A single tryptophan, set in a helix beside two neighboring arginines, gives this binding site its most recognizable landmark. It belongs to a GNAT-family acetyltransferase from Hyphomicrobiales, a member of the enzyme family that moves acetyl groups from acetyl-CoA onto other molecules. The binder is a nanobody. Both chains are numbered sequentially along the sequences shown here, not by an antibody scheme.

Target sequence: MPELRPINAAFDRWDDLLELILQSFAYMDPIIDPPSSAKRLTAPLLKDKAAQELGFVVTDGGKLLGCMFCKPEPDSLYIGKFAVHPQAQGRGIGRQLLMAAEEEARSRGLGNLRLETRIELTGNHRRFAGWGFVRTAEKSHPGFERITFIEMRKRLDG

Starting nanobody: QVQLVESGGGLVQAGGSLRLSCTASGRTISNFIMAWFRQAPGKERDRVSAINEDGSYTWYHDSVKGRFTISRDNAKNTVYLQMNSLKPEDTAVYYCAASGPDDRDVFGGTTYWGQGTQVTVSS

In silico complex, binder last:
């Protein structure tokens, strides 16, 4: 059974975690512009990220199946690097991670979840909307005049 | 679990046109980013064009902009590549790809590939 756990000081599988993130994000490559920043991620950078943020992993039989990194903000919990292994698709791993993010936000008294997703990934917009997220902002990467990503927020009822 | 079958390739003279089709079975393509790649002899597989899940965003390699048009018909589970003003440099095996999360998940994804269809442009 997949287990969700916070990343703690004993965690040392940084290369495996990096591979999970890169494999999980590769599906976007044909359509997004600018390219994913995950392509420049390294195991040391990922370790530094985990030291500064709330990291979570999902494992089954020793295999990393999913992850996310959360940052508390004044009124929301930001969710980033939300990844599910391509071979673990359809097993509810993403749902398990989102439920953990809601629990974490509630335990901190935060009223919202917040995430950002590329404007091109309209399937993801629909999936997040099905989870109760709404589009709350449209944004651009440096150097772009067009909208390149959106903010979505889910209000948590207490 | 997704099978992709390309069709519409063949031999055509330079300046001519072909329309490639890629029909999926096993799952609907409505939640997949669809793309066309090509591989010429001795070359790596190159991205030619892509279209997002609802068709609102497309991408084209600079070498094909203005000549090729990608489109999708989700009701027919099919993606198309209209290739006009063909050049000998367009000669390659063309592959269809479907990328995206499983319908029951929200993140990540895998890529499914077709078997390829040969396009040969004679001068």
């Amino acid at each position: 059974m997949p287990e969700l756990r916070p990343i703690n000081a004993a965690f040392d599988r940084w290369d495996d975690l990096l591979e999970l993130i890169l494999q999980s994000f590769a599906y976007m490559d044909p359509i997004i512009d600018p390219p994913s920043s995950a392509k420049r991620l390294t195991a040391p950078l990922l370790k530094d990220k985990a030291a500064q943020e709330l990291g979570f992993v999902v494992t089954d039989g020793g295999k990393l199946l999913g992850c996310m990194f959360c940052k508390p903000e004044p009124d929301s919990l930001y969710i980033g690097k939300f990844a599910v292994h391509p071979q673990a698709q359809g097993r509810g791993i993403g749902r398990q991670l989102l439920m953990a993010a809601e629990e974490e936000a509630r335990s901190r008294g935060l009223g919202n979840l917040r995430l950002e997703t590329r404007i091109e990934l309209t399937g993801n917009h629909r999936r997040f909307a099905g989870w109760g997220f709404v589009r709350t902002a449209e944004k651009s990467h440096p150097g772009f005049e067009r909208i390149t990503f959106i903010e979505m927020r889910k209000r948590l009822d207490g | 679990q997704v099978q992709l079958v390309e069709s519409g390739g063949g031999l055509v003279q330079a300046g001519g046109s072909l329309r490639l089709s890629c029909t999926a079975s096993g799952r609907t393509i409505s939640n997949f980013i669809m793309a066309w790649f090509r591989q010429a002899p001795g070359k790596e597989r190159d991205r030619v064009s892509a279209i997002n899940e609802d068709g609102s965003y497309t991408w084209y390699h600079d070498s094909v902009k203005g000549r090729f048009t990608i489109s999708r018909d989700n009701a027919k589970n099919t993606v198309y590549l209209q290739m006009n003003s063909l050049k000998p440099e367009d000669t390659a095996v063309y592959y269809c790809a479907a990328s995206g999360p499983d319908d029951r998940d929200v993140f990540g994804g895998t890529t499914y590939w077709g078997q390829g269809t040969q396009v040969t442009v004679s001068s």

The tryptophan is W131, and in the starting design V106 of the binder's CDR3 packs against it. Around it lie the target's helical residues Y27, R126, R127 and F128, the loop residues P30 and I31, and a glycine-rich loop from Q89 to G92. CDR1 and CDR2 of the binder cover P30, I31 and the stretch from I119 to G123, while CDR3 reaches the glycine-rich loop and F82. The structures and the changes in binding described here all come from a prediction model; none was measured in the laboratory. Each round makes two replacements in the best design so far, called the reference.

The first round brings S99N and D102W, both in CDR3. The variant is predicted to bind worse, and the reference stays. In the reference, S99 packs on the target's Y27, while D102 packs on Q89 and G90 and hydrogen-bonds to Q89 through its backbone. The model gives no reliable placement for the variant, so its new contacts cannot be read. Tryptophan's bulk may be hard to fit beside Q89 and G90, but the pair does not show which replacement does the harm.

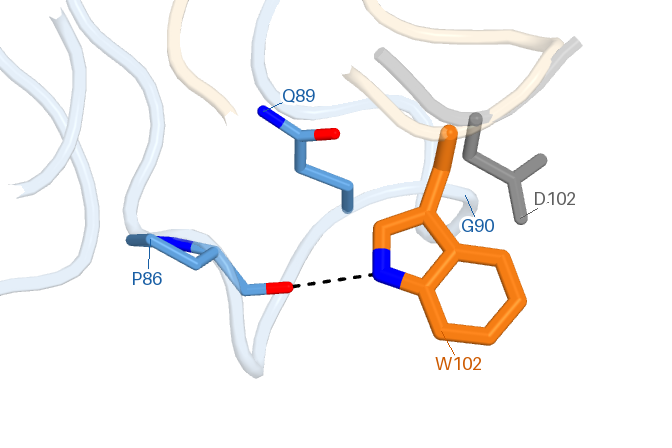
D102W, with the old side chain in gray, the new one in orange and the target's P86, Q89 and G90 in blue. Throughout, dashed lines are the polar contacts of just the one model drawn; only those that persist from model to model count as bonds in the text.

The second round combines R104Y and F107L, again in CDR3. Predicted affinity is essentially unchanged, and the reference is kept. R104 packs on the target's G90; Y104 instead grazes R95, R127 and W131. F107 packs on F82 and F128 and makes a backbone hydrogen bond to Q89, whereas L107 keeps only the packing on F82. Leucine is still hydrophobic, which may soften the loss, though the two replacements could also offset each other.

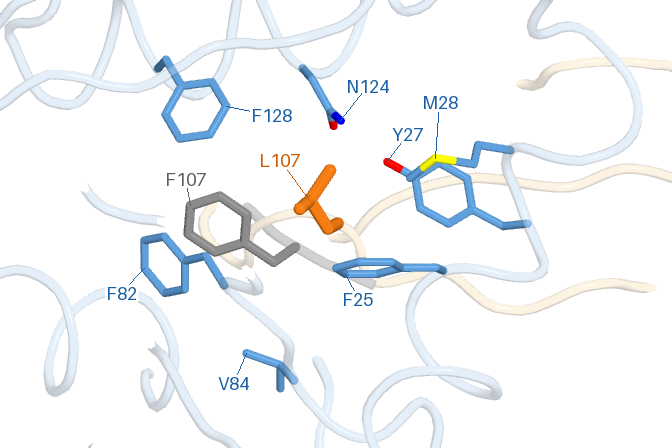
F107L beside the target's F25, Y27, M28, F82, V84, N124 and F128.

In the third round, D54R in CDR2 is paired with G109D in CDR3. The calculation strongly disfavors this variant, so the reference does not change. D54 packs on the target's T122 and hydrogen-bonds to it, and G109 shares a backbone-to-backbone hydrogen bond with S24. No dependable pose emerges for the variant. One plausible factor is charge: arginine puts a positive group where an acid was, on a side of the target that already carries R126 and R127.

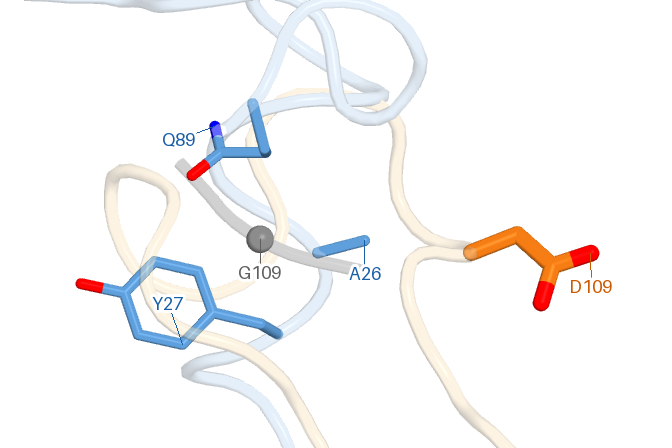
G109D laid onto the earlier design's pose, with the target's A26, Y27 and Q89.

The fourth round joins E53D in CDR2 to the same G109D. The variant is expected to be a much weaker binder, and the reference stands. E53 packs on the target's G123 and its side chain hydrogen-bonds to that residue's backbone; G109 has the bond to S24 already described. Again the variant's position is too uncertain to interpret. Glycine has no side chain, so any replacement at 109 adds bulk near S24, which may be part of the problem.

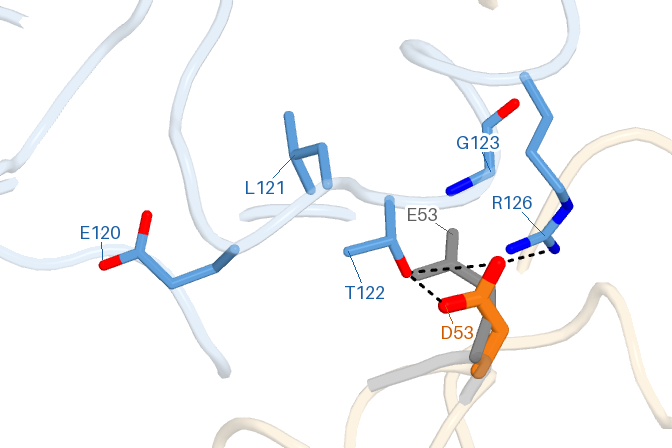
E53D beside the target's E120, L121, T122, G123 and R126.

The fifth round pairs E53D with Y57F, both in CDR2. Predicted affinity rises, and this variant becomes the reference. D53 keeps the hydrogen bond to the backbone of the target's G123, adds packing and a hydrogen bond on T122, and forms a salt bridge with R126. F57 packs on I119 and E120 just as Y57 did. The new pairing of opposite charges probably helps, although the gain belongs to both replacements together. Since E53D is tolerated here, suspicion for the previous round shifts toward G109D, without proving it.

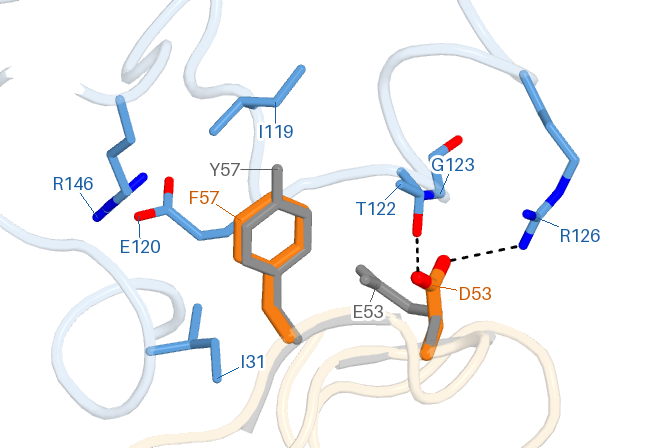
E53D and Y57F beside the target's I31, I119, E120, T122, G123, R126 and R146.

The sixth round tries N52Y in CDR2 with T111M in CDR3. The variant is predicted to bind far worse, leaving the reference in place. N52 packs on the target's I31 and its side chain hydrogen-bonds to the backbone of E120; T111 only brushes Y27. The model cannot place the variant with confidence. Tyrosine is much larger than asparagine and may not fit the same space, but T111M remains a possible contributor.

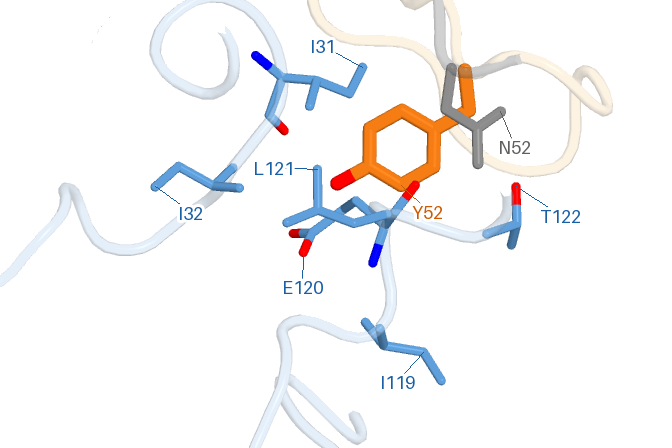
N52Y laid onto the earlier design's pose, with the target's I31, I32, I119, E120, L121 and T122.

The seventh round places G100V and D102S in CDR3. This variant is disfavored by the calculation, and the reference is retained. The light touch of G100 on the target's Y27 becomes an equally light one of V100 on R127. S102 still packs on Q89, hydrogen-bonds to the backbone of G90, and gains a backbone hydrogen bond to R127, while D102's backbone bond to Q89 disappears. Elsewhere, N31 loses its hydrogen bond to R126 and D54 its packing on T122. These mixed changes do not settle the matter; losing an acid near R127 may contribute.

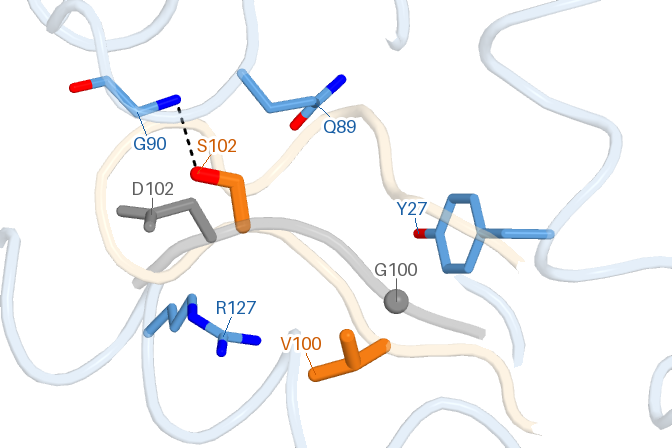
D102S and G100V beside the target's Y27, Q89, G90 and R127.

The eighth round carries N52V in CDR2 and F107Y in CDR3. Predicted affinity falls sharply, and the reference remains. N52 has the contacts with I31 and E120 described above, and F107 packs on the target's F82, N124 and F128 while its backbone bonds to Q89. The variant has no trustworthy pose. Valine's side chain cannot form a hydrogen bond, so the link to E120's backbone is probably lost, but the share due to F107Y is unknown.

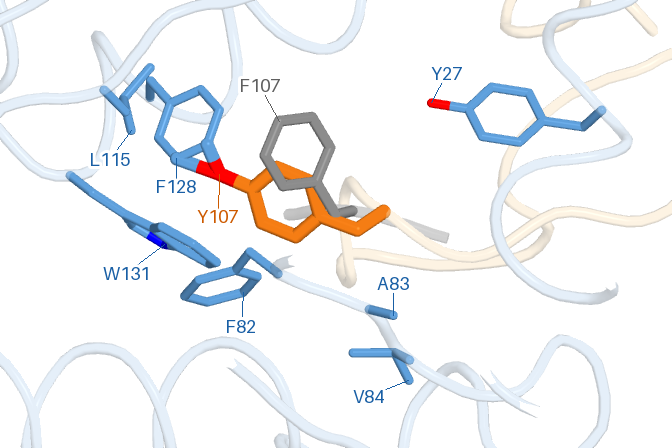
F107Y beside the target's Y27, F82, A83, V84, L115, F128 and W131.

The ninth round introduces S99F and D103G in CDR3. The variant is expected to be a much stronger binder and becomes the reference. S99 packs only on the target's Y27, while F99 packs on both Y27 and P30. D103 gives up a salt bridge with R127, and G103 makes a backbone hydrogen bond to the same residue. Nearby, V106 gains packing on N124 and R127, and the backbone bond to S24 passes from G109 to G108. Phenylalanine's larger aromatic surface likely suits Y27 and P30, though D103G shares the credit.

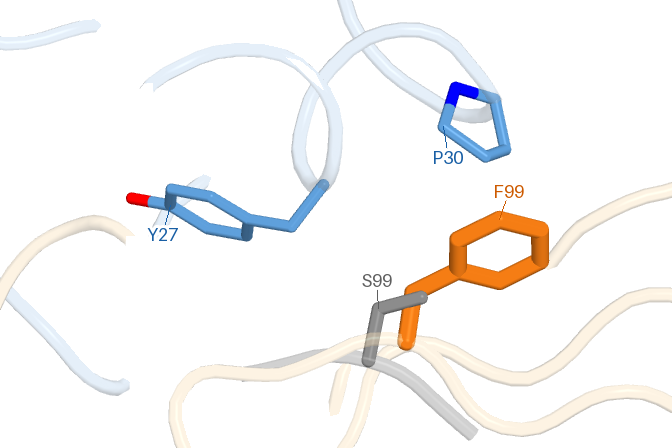
S99F beside the target's Y27 and P30.

The tenth round tests D105H and G108L in CDR3. The calculation disfavors the variant heavily, and the reference holds. D105's side chain hydrogen-bonds to the backbone of the target's G90 and G94; H105 packs on Q89 and G90 but keeps only the bond to G90. L108 packs on V84, H85, P86 and Q89, yet G108's backbone bond to S24 is gone, as is V106's packing on W131. An acid may serve the glycine-rich loop better than histidine, but G108L could matter as much.

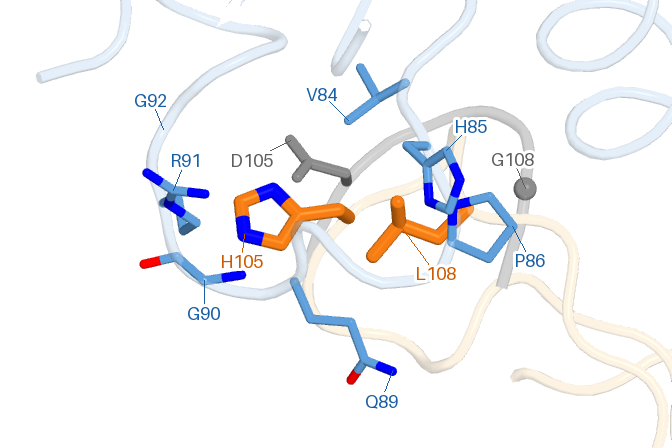
D105H and G108L beside the target's V84, H85, P86, Q89, G90, R91 and G92.

The eleventh round combines D54E in CDR2 with F107L in CDR3. The variant is predicted to bind far worse, so the reference is unchanged. E54 packs on the target's T122, which D54 merely grazes, and adds a salt bridge with R126. F107, however, packs on F25, Y27, M28, F82 and F128, and L107 retains only F82 and F128 and loses the backbone bond to Q89. Leucine is smaller and not aromatic, which may cost more now that phenylalanine has more partners than in the second round.

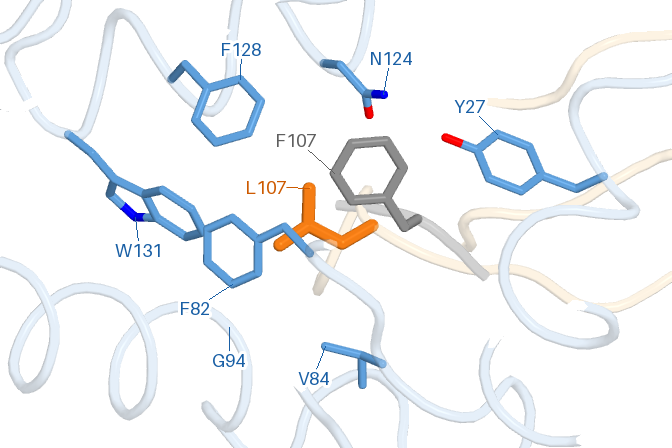
F107L beside the target's Y27, F82, V84, G94, N124, F128 and W131.

The twelfth round brings P101G and R104S to CDR3. Predicted affinity rises, and the variant becomes the reference. P101 packs on the target's Y27, whereas G101 makes no lasting contact. R104 packs on G90; S104 hydrogen-bonds to G90's backbone through its side chain and to R127 through its own backbone. D105 also gains side-chain hydrogen bonds to the backbone of G92 and I93, while V106 loses its packing on N124 and R127. A small polar residue may suit position 104, but the two replacements are not separated.

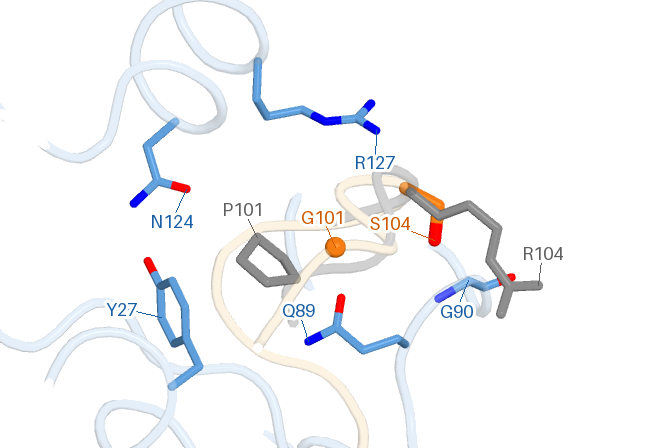
R104S and P101G beside the target's Y27, Q89, G90, N124 and R127.

The thirteenth round sets F57L in CDR2 alongside D105I in CDR3. The variant is expected to be a much weaker binder, and the reference stays. F57 packs on the target's I119 and E120, L57 on E120 alone. D105 hydrogen-bonds to the backbone of G90, R91, G92 and I93; I105 just brushes N124. Isoleucine's side chain cannot hydrogen-bond, so the loss of that network is a likely cause, with F57L possibly adding to it.

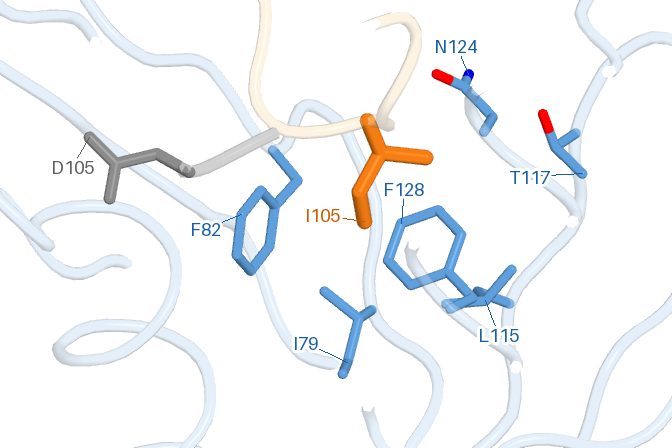
D105I with the old binder laid onto the new pose, beside the target's I79, F82, L115, T117, N124 and F128.

The fourteenth round makes W59V in CDR2 and G109V in CDR3. Predicted affinity drops steeply, and the reference is kept. W59 grazes the target's P30 and I31, while V59 packs on I31; G109's faint contact with P86 and Q89 vanishes. These local changes do not explain so large a fall. Other losses accompany it: R47's hydrogen bond to the backbone of D29, G103's backbone bond to R127, and S104's bond to the backbone of G90.

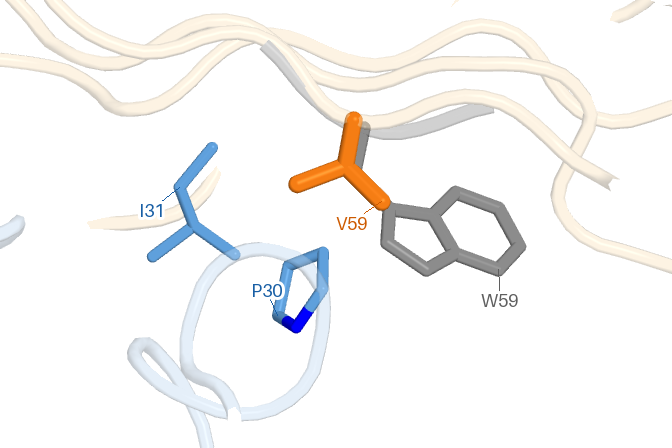
W59V beside the target's P30 and I31.

The fifteenth round pairs D102P with G103D in CDR3. The variant is predicted to bind far worse, and the reference is not replaced. D102 has no steady contact in this reference, and P102 only skims the target's Q89 and R127. D103 keeps the backbone hydrogen bond to R127 that G103 makes. The contacts leave the size of the fall unexplained; removing D102's negative charge near R127 may play a part.

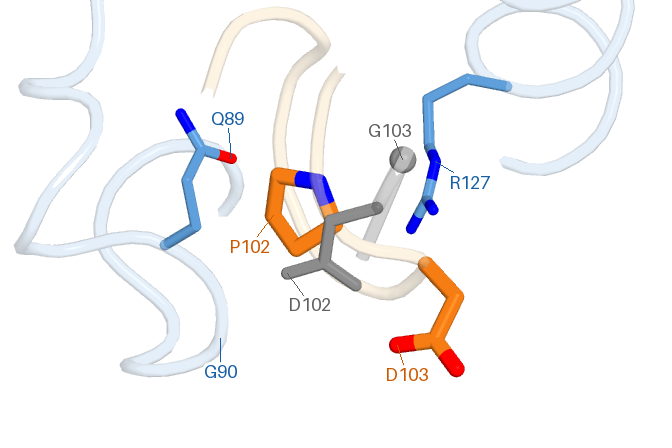
G103D and D102P beside the target's Q89, G90 and R127.

The best design overall is therefore the twelfth-round variant, carrying E53D, Y57F, S99F, P101G, D103G and R104S. It is predicted to bind far better than the starting nanobody.

Best design: QVQLVESGGGLVQAGGSLRLSCTASGRTISNFIMAWFRQAPGKERDRVSAINDDGSFTWYHDSVKGRFTISRDNAKNTVYLQMNSLKPEDTAVYYCAAFGGDGSDVFGGTTYWGQGTQVTVSS

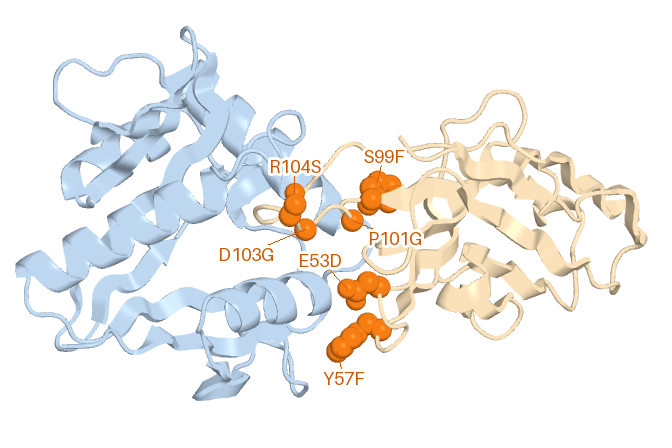
The whole complex, with the target in pale blue, the binder in pale orange and the side chains that differ from the start as orange spheres.

Taken together, the predictions favor a binder with three kinds of contact. Against Y27 and P30 they favor an aromatic side chain at 99. At 107 they favor phenylalanine among F82, N124 and F128: tyrosine accompanies a large predicted loss, and leucine accompanies no change once and a large loss once. At 57, phenylalanine covers I119 and E120.

The second kind is acidic. Aspartate at 53 reaches T122, G123 and R126, and aspartate at 105 serves the backbone of the glycine-rich loop, where both histidine and isoleucine come with large predicted losses. Keeping aspartate at 54 and 102 also looks prudent, since no replacement tried at either improves the prediction.

The third is compact and polar: asparagine at 52 for I31 and the backbone of E120, and serine at 104 for the backbone of G90. Glycine is favored at 101 and 103, and is best left alone at 108 and 109. What to avoid is added bulk at 109, loss of the acid at 105, and positive charge facing R126 and R127. Because every round changes two positions, these remain leanings of the model, not isolated effects.